The target is the sulfurtransferase TusA, a small sulfur-carrier protein. The site is a patch of helices and neighbouring loops, approached here by a nanobody (VHH). Nothing below comes from a binding experiment: every structure and outcome is computed.

Target sequence: MEREIGKPDLEFDARGMKCPMPVIKARKYLDQLKTGQILLILADDPGAKKDFPAFCSQTGHELIASQEENGVFKFYIRKR

Starting nanobody: QVQLVESGGGLVQPGGSLRLSCAASGRTSEDYTTNWVRQPPGKGLEWVSGILEDDDFTVYADSVEGRFTIIRDNDKKMVYLQMTSLKTEDTAVYYCAKGKSFYGPDSYDYEGQGTQVTVSS

A model of the two together, with the target as the first chain:
Amino acid sequence: MEREIGKPDLEFDARGMKCPMPVIKARKYLDQLKTGQILLILADDPGAKKDFPAFCSQTGHELIASQEENGVFKFYIRKR
Amino acid sequence: QVQLVESGGGLVQPGGSLRLSCAASGRTSEDYTTNWVRQPPGKGLEWVSGILEDDDFTVYADSVEGRFTIIRDNDKKMVYLQMTSLKTEDTAVYYCAKGKSFYGPDSYDYEGQGTQVTVSS
């Protein structure tokens, strides 16, 4: 698990936020990153499971992995 | 004190197309969403699609993805719903709604009067 993804360059905790706020703020964090760097987002709004794949598809950022554990969703996004 | 007016509804056959329009009478803040929600006969409200006010990020319900497209025209201050490959289950009153979240038809700050879409042979 940890070997496949590696350590993210930045972590953004969006738990407690309602969609689409996690995506709006995630875009701002990705703007601070260089191409190839990884943002980890933590979210607990079920809408995030639809929002983040759609966001990556539309922006070209790579959704490397998505995980769900104990009601927390994790999205690993590589900056394009 | 924003008012929303939907238009473009009508009667179409299955497989047909329609484009709904939502005209806003004023501005909302940059963190607002514009959503299409619909109410099929005898059923509750169902969220259909959403777009951010100042960002091109769009989302769709699984039941319409690939068939419907939400479009924002900044010059005309309009939001559209382009519907294609219409099915009888798409029959509903379609509402344009604005609020600070997607997916929550009970939490919108502004709603229009609705426009009827009927898909029938």

Residues are numbered sequentially along each chain, not by an antibody scheme. On the target, nonpolar Pro20, Val23, Ile24, Ala54 and Phe55 lie among charged Arg27, Lys50 and Asp51. Each mutant is made from, and compared with, the best design so far, called the reference.

The first replacement takes binder aspartate 55 to phenylalanine. The aspartate forms a salt bridge with Arg27 on a target helix. This mutant is expected to be a stronger binder and becomes the reference. The ring lies against target Ile24 and Arg27, and binder Thr58 gains a hydrogen bond to target Gln58. The larger side chain probably covers surface that aspartate cannot reach.

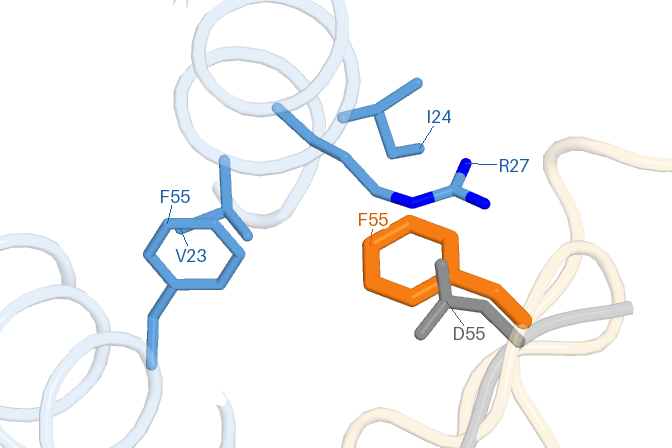
Aspartate 55 to phenylalanine, with the old side chain gray, the new one orange, and target Val23, Ile24, Arg27 and Phe55 blue. Each close-up shows one of several predicted models, with close polar atoms joined by dashes; only those that persist from model to model count as bonds in the text.

Next, binder phenylalanine 57 changes to leucine. The ring sits against the helices, touching target Val23, Asp51, Ala54, Phe55 and Gln58. A much weaker binder is expected. Leucine loses Asp51 and Gln58, while binder Tyr103 leaves target Lys50 and binder Phe102 picks up Asp51. Being nonpolar is apparently not enough here without the breadth of a ring.

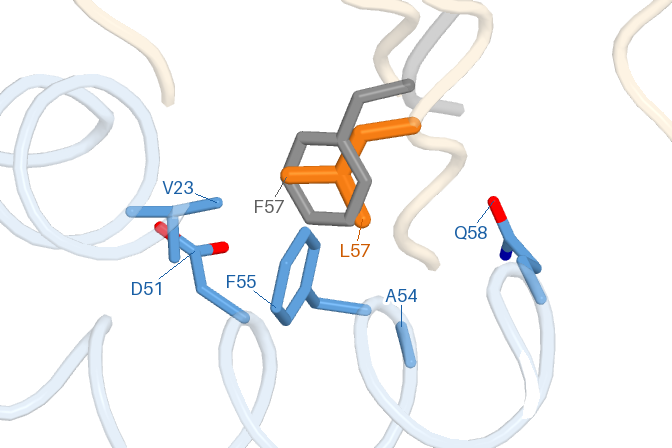
Phenylalanine 57 to leucine, among target Val23, Asp51, Ala54, Phe55 and Gln58.

Tyrosine 32 to phenylalanine alters a residue in the nanobody's first binding loop that has no lasting contact with the target. The mutant is expected to be a stronger binder, and the replacement is kept. Phe32 settles against target Pro20, Met21 and Ile24, and binder Glu65 gains a salt bridge to target Lys50. Without a hydroxyl that needs water or a polar partner, the ring probably fits this nonpolar patch more easily.

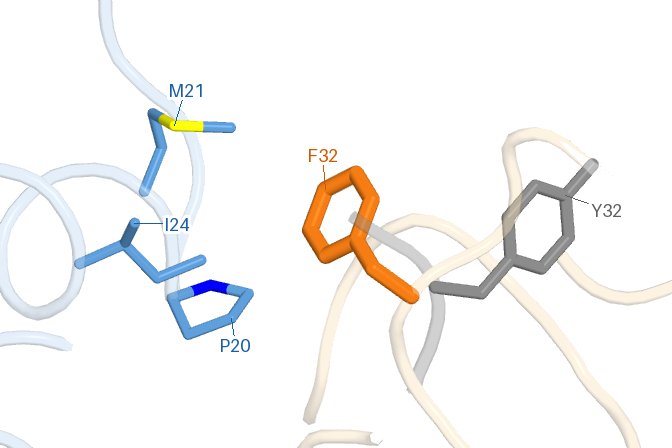
Tyrosine 32 to phenylalanine, beside target Pro20, Met21 and Ile24.

In the third binding loop, glycine 104 to tyrosine adds a side chain where the binder makes no consistent contact. The prediction is a stronger binder, which becomes the reference. Tyr104 rests against target loop residues Lys18 and Asp45 and hydrogen-bonds to Asp45. It likely helps by extending the interface, with a ring to cover surface and a hydroxyl suited to a carboxylate.

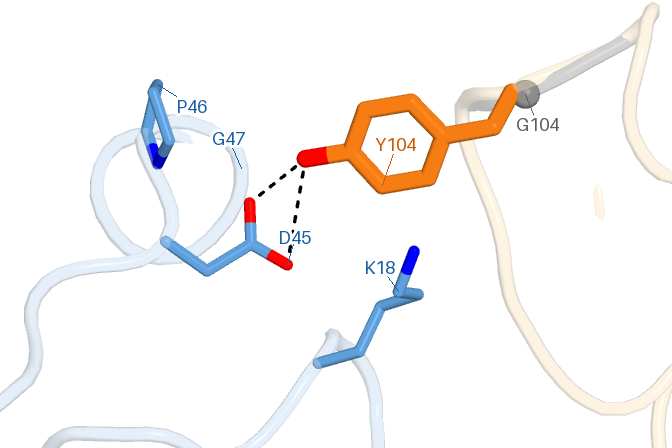
Glycine 104 to tyrosine, with target Lys18, Asp45, Pro46 and Gly47.

Threonine 33 to glutamine changes a binder residue that touches target Pro20. This mutant is expected to be a weaker binder. Glutamine still reaches Pro20, but neighbouring binder Phe32 comes away from target Pro20, Met21 and Ile24. The longer side chain seems to dislodge its neighbour, a cost that its own contacts would not reveal.

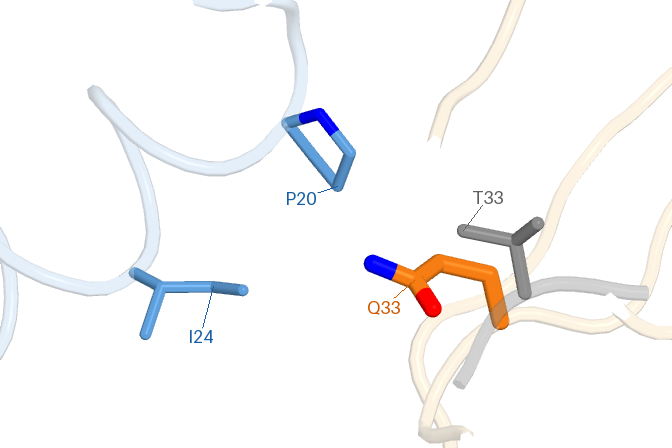
Threonine 33 to glutamine, near target Pro20 and Ile24.

Phenylalanine 57 to histidine exchanges the binder ring that spans the helices from target Val23 to Gln58. A weaker binder is predicted. Histidine keeps those contacts except Gln58, and binder Phe55 touches target Ile24, a contact absent from the current reference. A flat ring may preserve much of the fit, but this one is smaller and more polar.

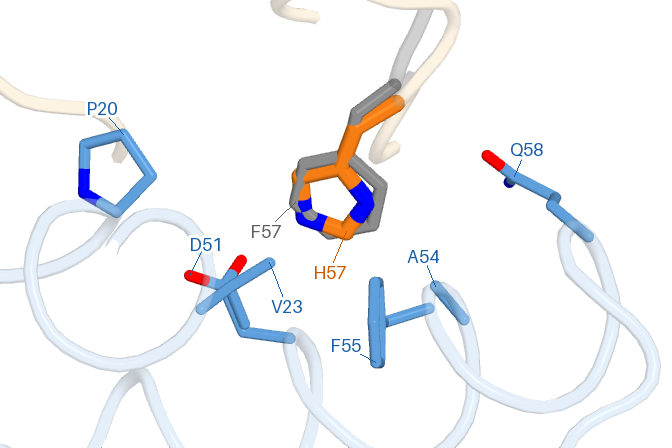
Phenylalanine 57 to histidine, among target Val23, Asp51, Ala54, Phe55 and Gln58.

Phenylalanine 57 to tyrosine adds a hydroxyl to the same ring, beside target Val23 and Asp51. The result is expected to be a much weaker binder. Tyrosine retains the ring's contacts and adds hydrogen bonds to Asp51, including its backbone, while binder Thr58 loses a hydrogen bond to target Gln58. These contacts do not explain so large a drop, although burying the hydroxyl may strain the fit.

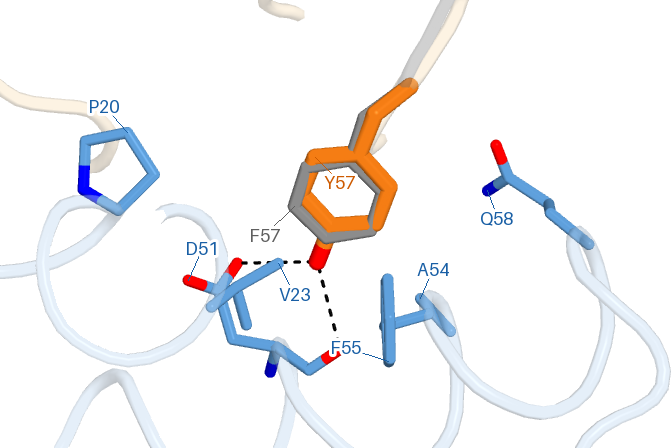
Phenylalanine 57 to tyrosine, with target Val23, Asp51, Ala54, Phe55 and Gln58.

The next mutant takes binder phenylalanine 102 to isoleucine. Phe102 leans on target Pro20, and its backbone hydrogen-bonds to that of target Cys19. The expectation is a weaker binder. Isoleucine preserves both interactions and also touches Cys19, so the contacts offer no clear cause. An aromatic face may simply match proline better than a branched chain does.

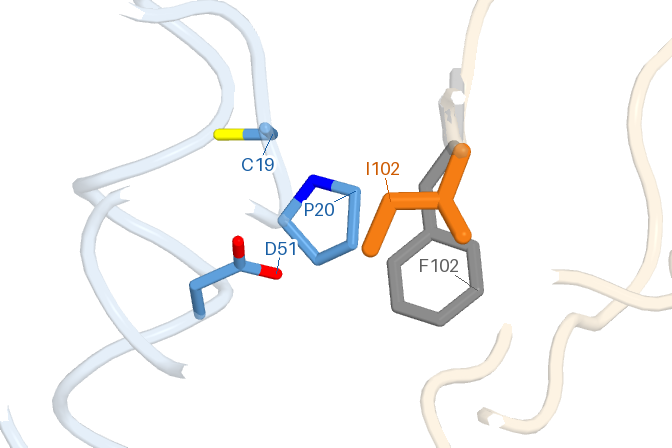
Phenylalanine 102 to isoleucine, beside target Cys19, Pro20 and Asp51.

Tyrosine 104 to tryptophan enlarges the binder ring that meets target Lys18 and Asp45. This mutant is expected to be a weaker binder. Tryptophan holds no stable contact with the target. It may be too bulky to sit as tyrosine does, and it has no hydroxyl to offer Asp45.

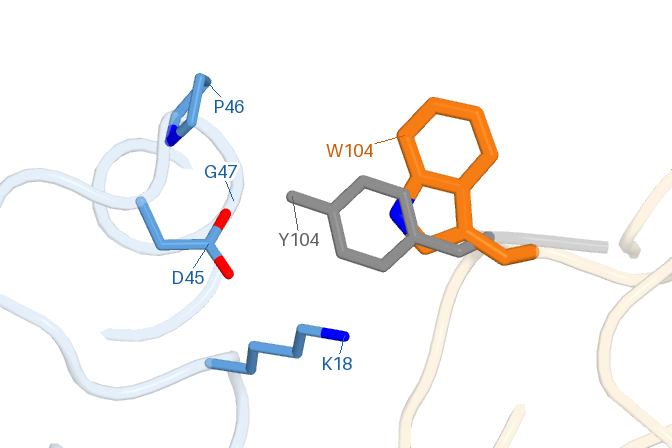
Tyrosine 104 to tryptophan, with target Lys18, Asp45, Pro46 and Gly47.

Tyrosine 104 to lysine puts a positive charge where the binder touches target Lys18 and hydrogen-bonds to Asp45. Here too a weaker binder is predicted. The lysine makes no salt bridge or other lasting contact, and binder Ser101 loses its contact with Lys18. Flexibility, or repulsion from Lys18, may outweigh any attraction to Asp45.

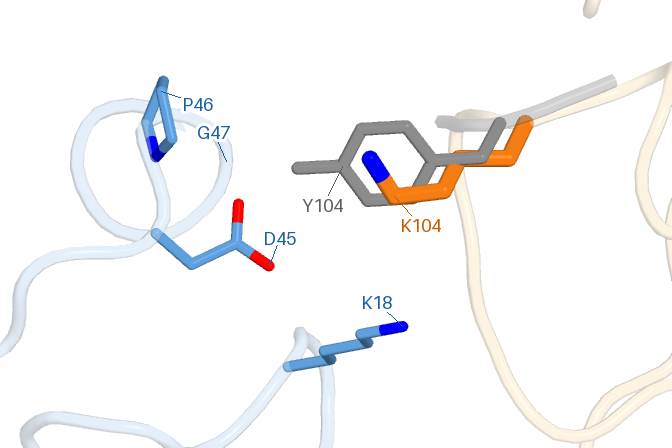
Tyrosine 104 to lysine, with target Lys18, Asp45, Pro46 and Gly47.

Next door, binder tyrosine 103 changes to asparagine. The tyrosine lies against target Cys19, Gly47, Lys50 and Asp51 and hydrogen-bonds to Asp51. The mutant is expected to be a weaker binder. Asparagine keeps none of these contacts, though binder Val59 now touches Lys50. Despite its ability to form hydrogen bonds, it is probably too short to bridge the gap.

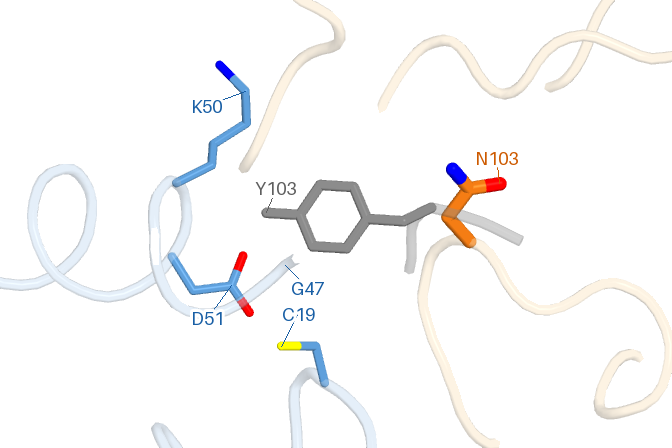
Tyrosine 103 to asparagine, with target Cys19, Gly47, Lys50 and Asp51.

Phenylalanine 32 to methionine replaces the binder ring on target Pro20, Met21 and Ile24. A weaker binder is the computed outcome. Methionine does not settle on the target; binder Asp31 meets Met21 and Ile24 instead, and binder Leu52 loses Pro20. The patch seems to prefer a rigid nonpolar ring to a flexible chain.

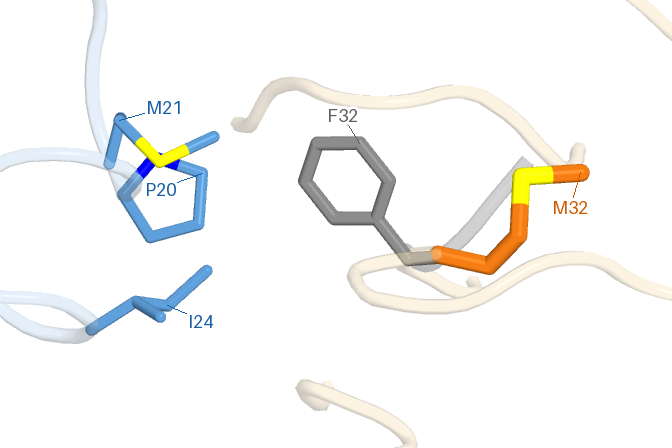
Phenylalanine 32 to methionine, with target Pro20, Met21 and Ile24.

Binder phenylalanine 55 to glutamate returns an acid to this position. In the current reference, the ring touches target Arg27 and the target's own Phe55. The mutant is expected to be about as strong a binder, and the reference keeps phenylalanine. Glutamate forms a salt bridge with Arg27, which apparently offsets the lost packing. Its extra length may suit that bridge better than aspartate's, although the two acids appear in different backgrounds.

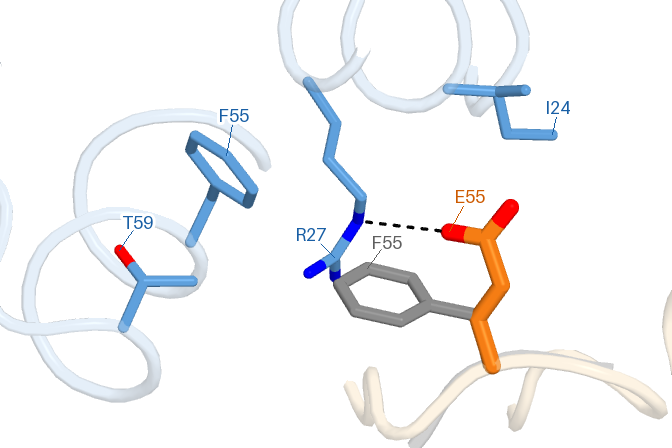
Binder phenylalanine 55 to glutamate, near target Ile24, Arg27, Phe55 and Thr59.

Valine 59 to alanine trims a binder side chain that only grazes target Asp51 and Ala54. This is expected to give a weaker binder. Alanine just brushes Asp51, and binder Phe32 loses target Pro20. Valine may help position the surrounding residues, but its slight contacts leave the reason uncertain.

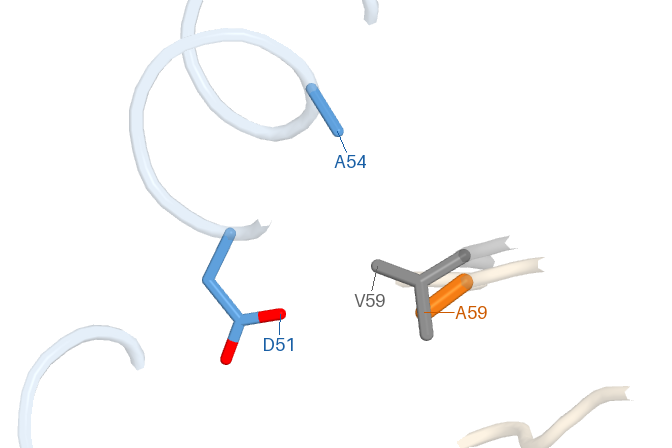
Valine 59 to alanine, beside target Asp51 and Ala54.

Phenylalanine 57 to arginine brings a charge to the binder position whose contacts include target Val23, Asp51 and Phe55. A much weaker binder is expected. The nanobody can no longer be placed reliably on the target, so no new contacts can be described. Burying a charge on this largely nonpolar surface is probably costly, even with Asp51 nearby.

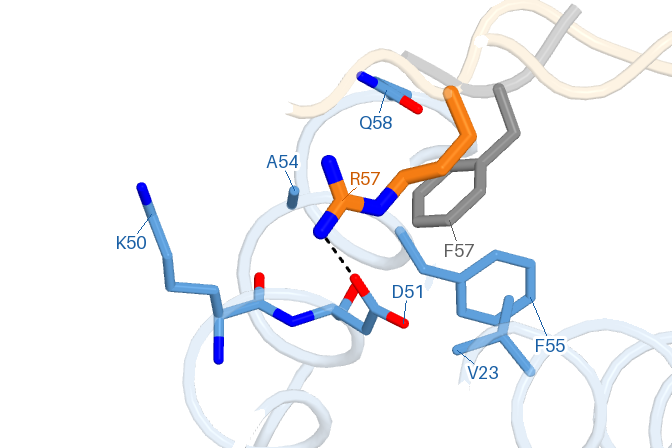
Phenylalanine 57 to arginine, with target Val23, Lys50, Asp51, Ala54, Phe55 and Gln58.

Binder threonine 58 to glutamine changes a residue that hydrogen-bonds to target Gln58 through both backbone and side chain. The mutant is expected to be neither a stronger nor a weaker binder, so threonine stays. Glutamine makes the same kinds of bond, which suggests that either polar side chain can serve.

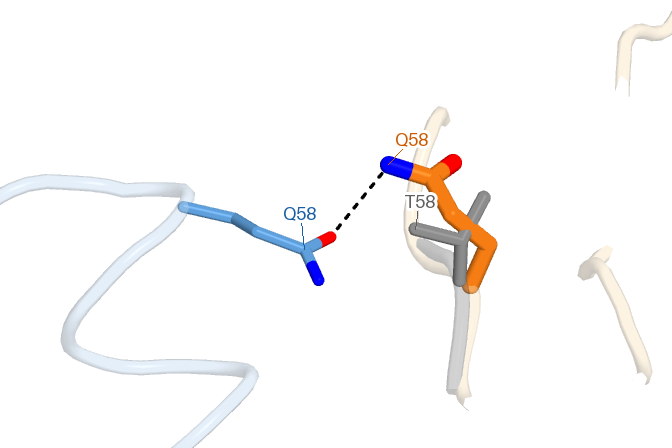
Binder threonine 58 to glutamine, opposite target Gln58.

Phenylalanine 57 to threonine puts a short, branched side chain in place of the binder ring on target Val23, Asp51, Ala54, Phe55 and Gln58. The mutant is expected to be a much weaker binder. Its position on the target is too uncertain to assign contacts. Threonine probably leaves most of the ring's space empty.

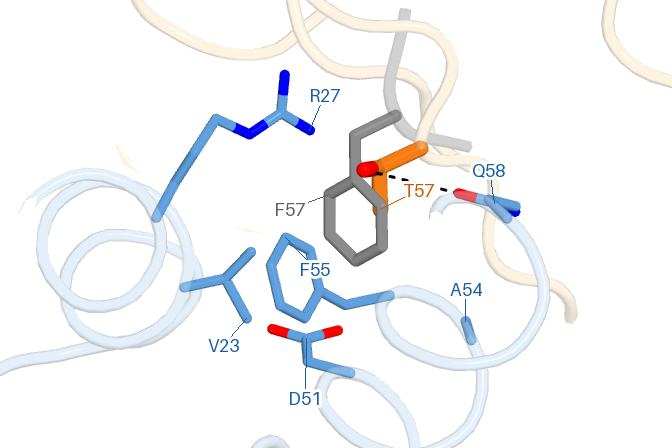
Phenylalanine 57 to threonine, with target Val23, Arg27, Asp51, Ala54, Phe55 and Gln58.

The best design of the series combines aspartate 55 to phenylalanine, tyrosine 32 to phenylalanine and glycine 104 to tyrosine. It is expected to be a much stronger binder than the starting nanobody, and its interface is modelled with confidence.

Final nanobody: QVQLVESGGGLVQPGGSLRLSCAASGRTSEDFTTNWVRQPPGKGLEWVSGILEDFDFTVYADSVEGRFTIIRDNDKKMVYLQMTSLKTEDTAVYYCAKGKSFYYPDSYDYEGQGTQVTVSS

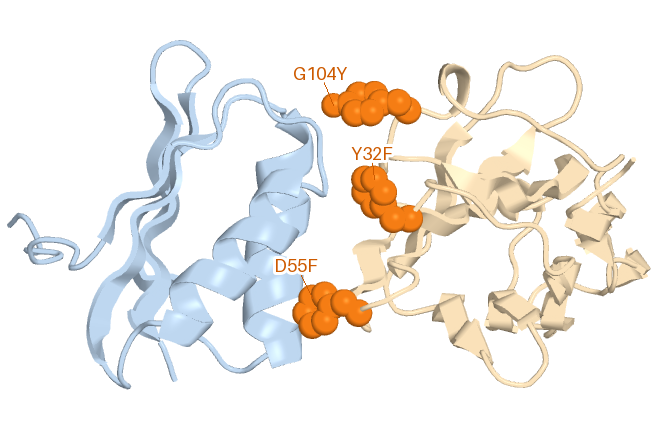
The whole final complex, with the target pale blue, the binder pale orange and the side chains that differ from the start as orange spheres.

Against this face of TusA, the predictions favor aromatic side chains, each matched to its surroundings. Binder position 57 is the most sensitive of those varied and wants phenylalanine against the helices; smaller, charged and hydroxyl-bearing alternatives all fare worse. Phenylalanine is also preferred at binder positions 32 and 102, around target Pro20. Tyrosine suits binder positions 103 and 104, where it can both pack and hydrogen-bond to target Asp51 and Asp45, respectively.

Around these rings, the predictions allow phenylalanine or glutamate at binder position 55, facing target Arg27, and threonine or glutamine at binder position 58. They favor keeping binder Thr33 and Val59. Binder Asp62, Glu65 and the backbone of Tyr60 engage target Lys50 in the model, though no mutant tests them. The replacements to avoid are those that trade the rings at binder positions 32, 57 and 102 to 104 for non-aromatic side chains, enlarge position 104 to tryptophan, or add a hydroxyl at 32 or 57.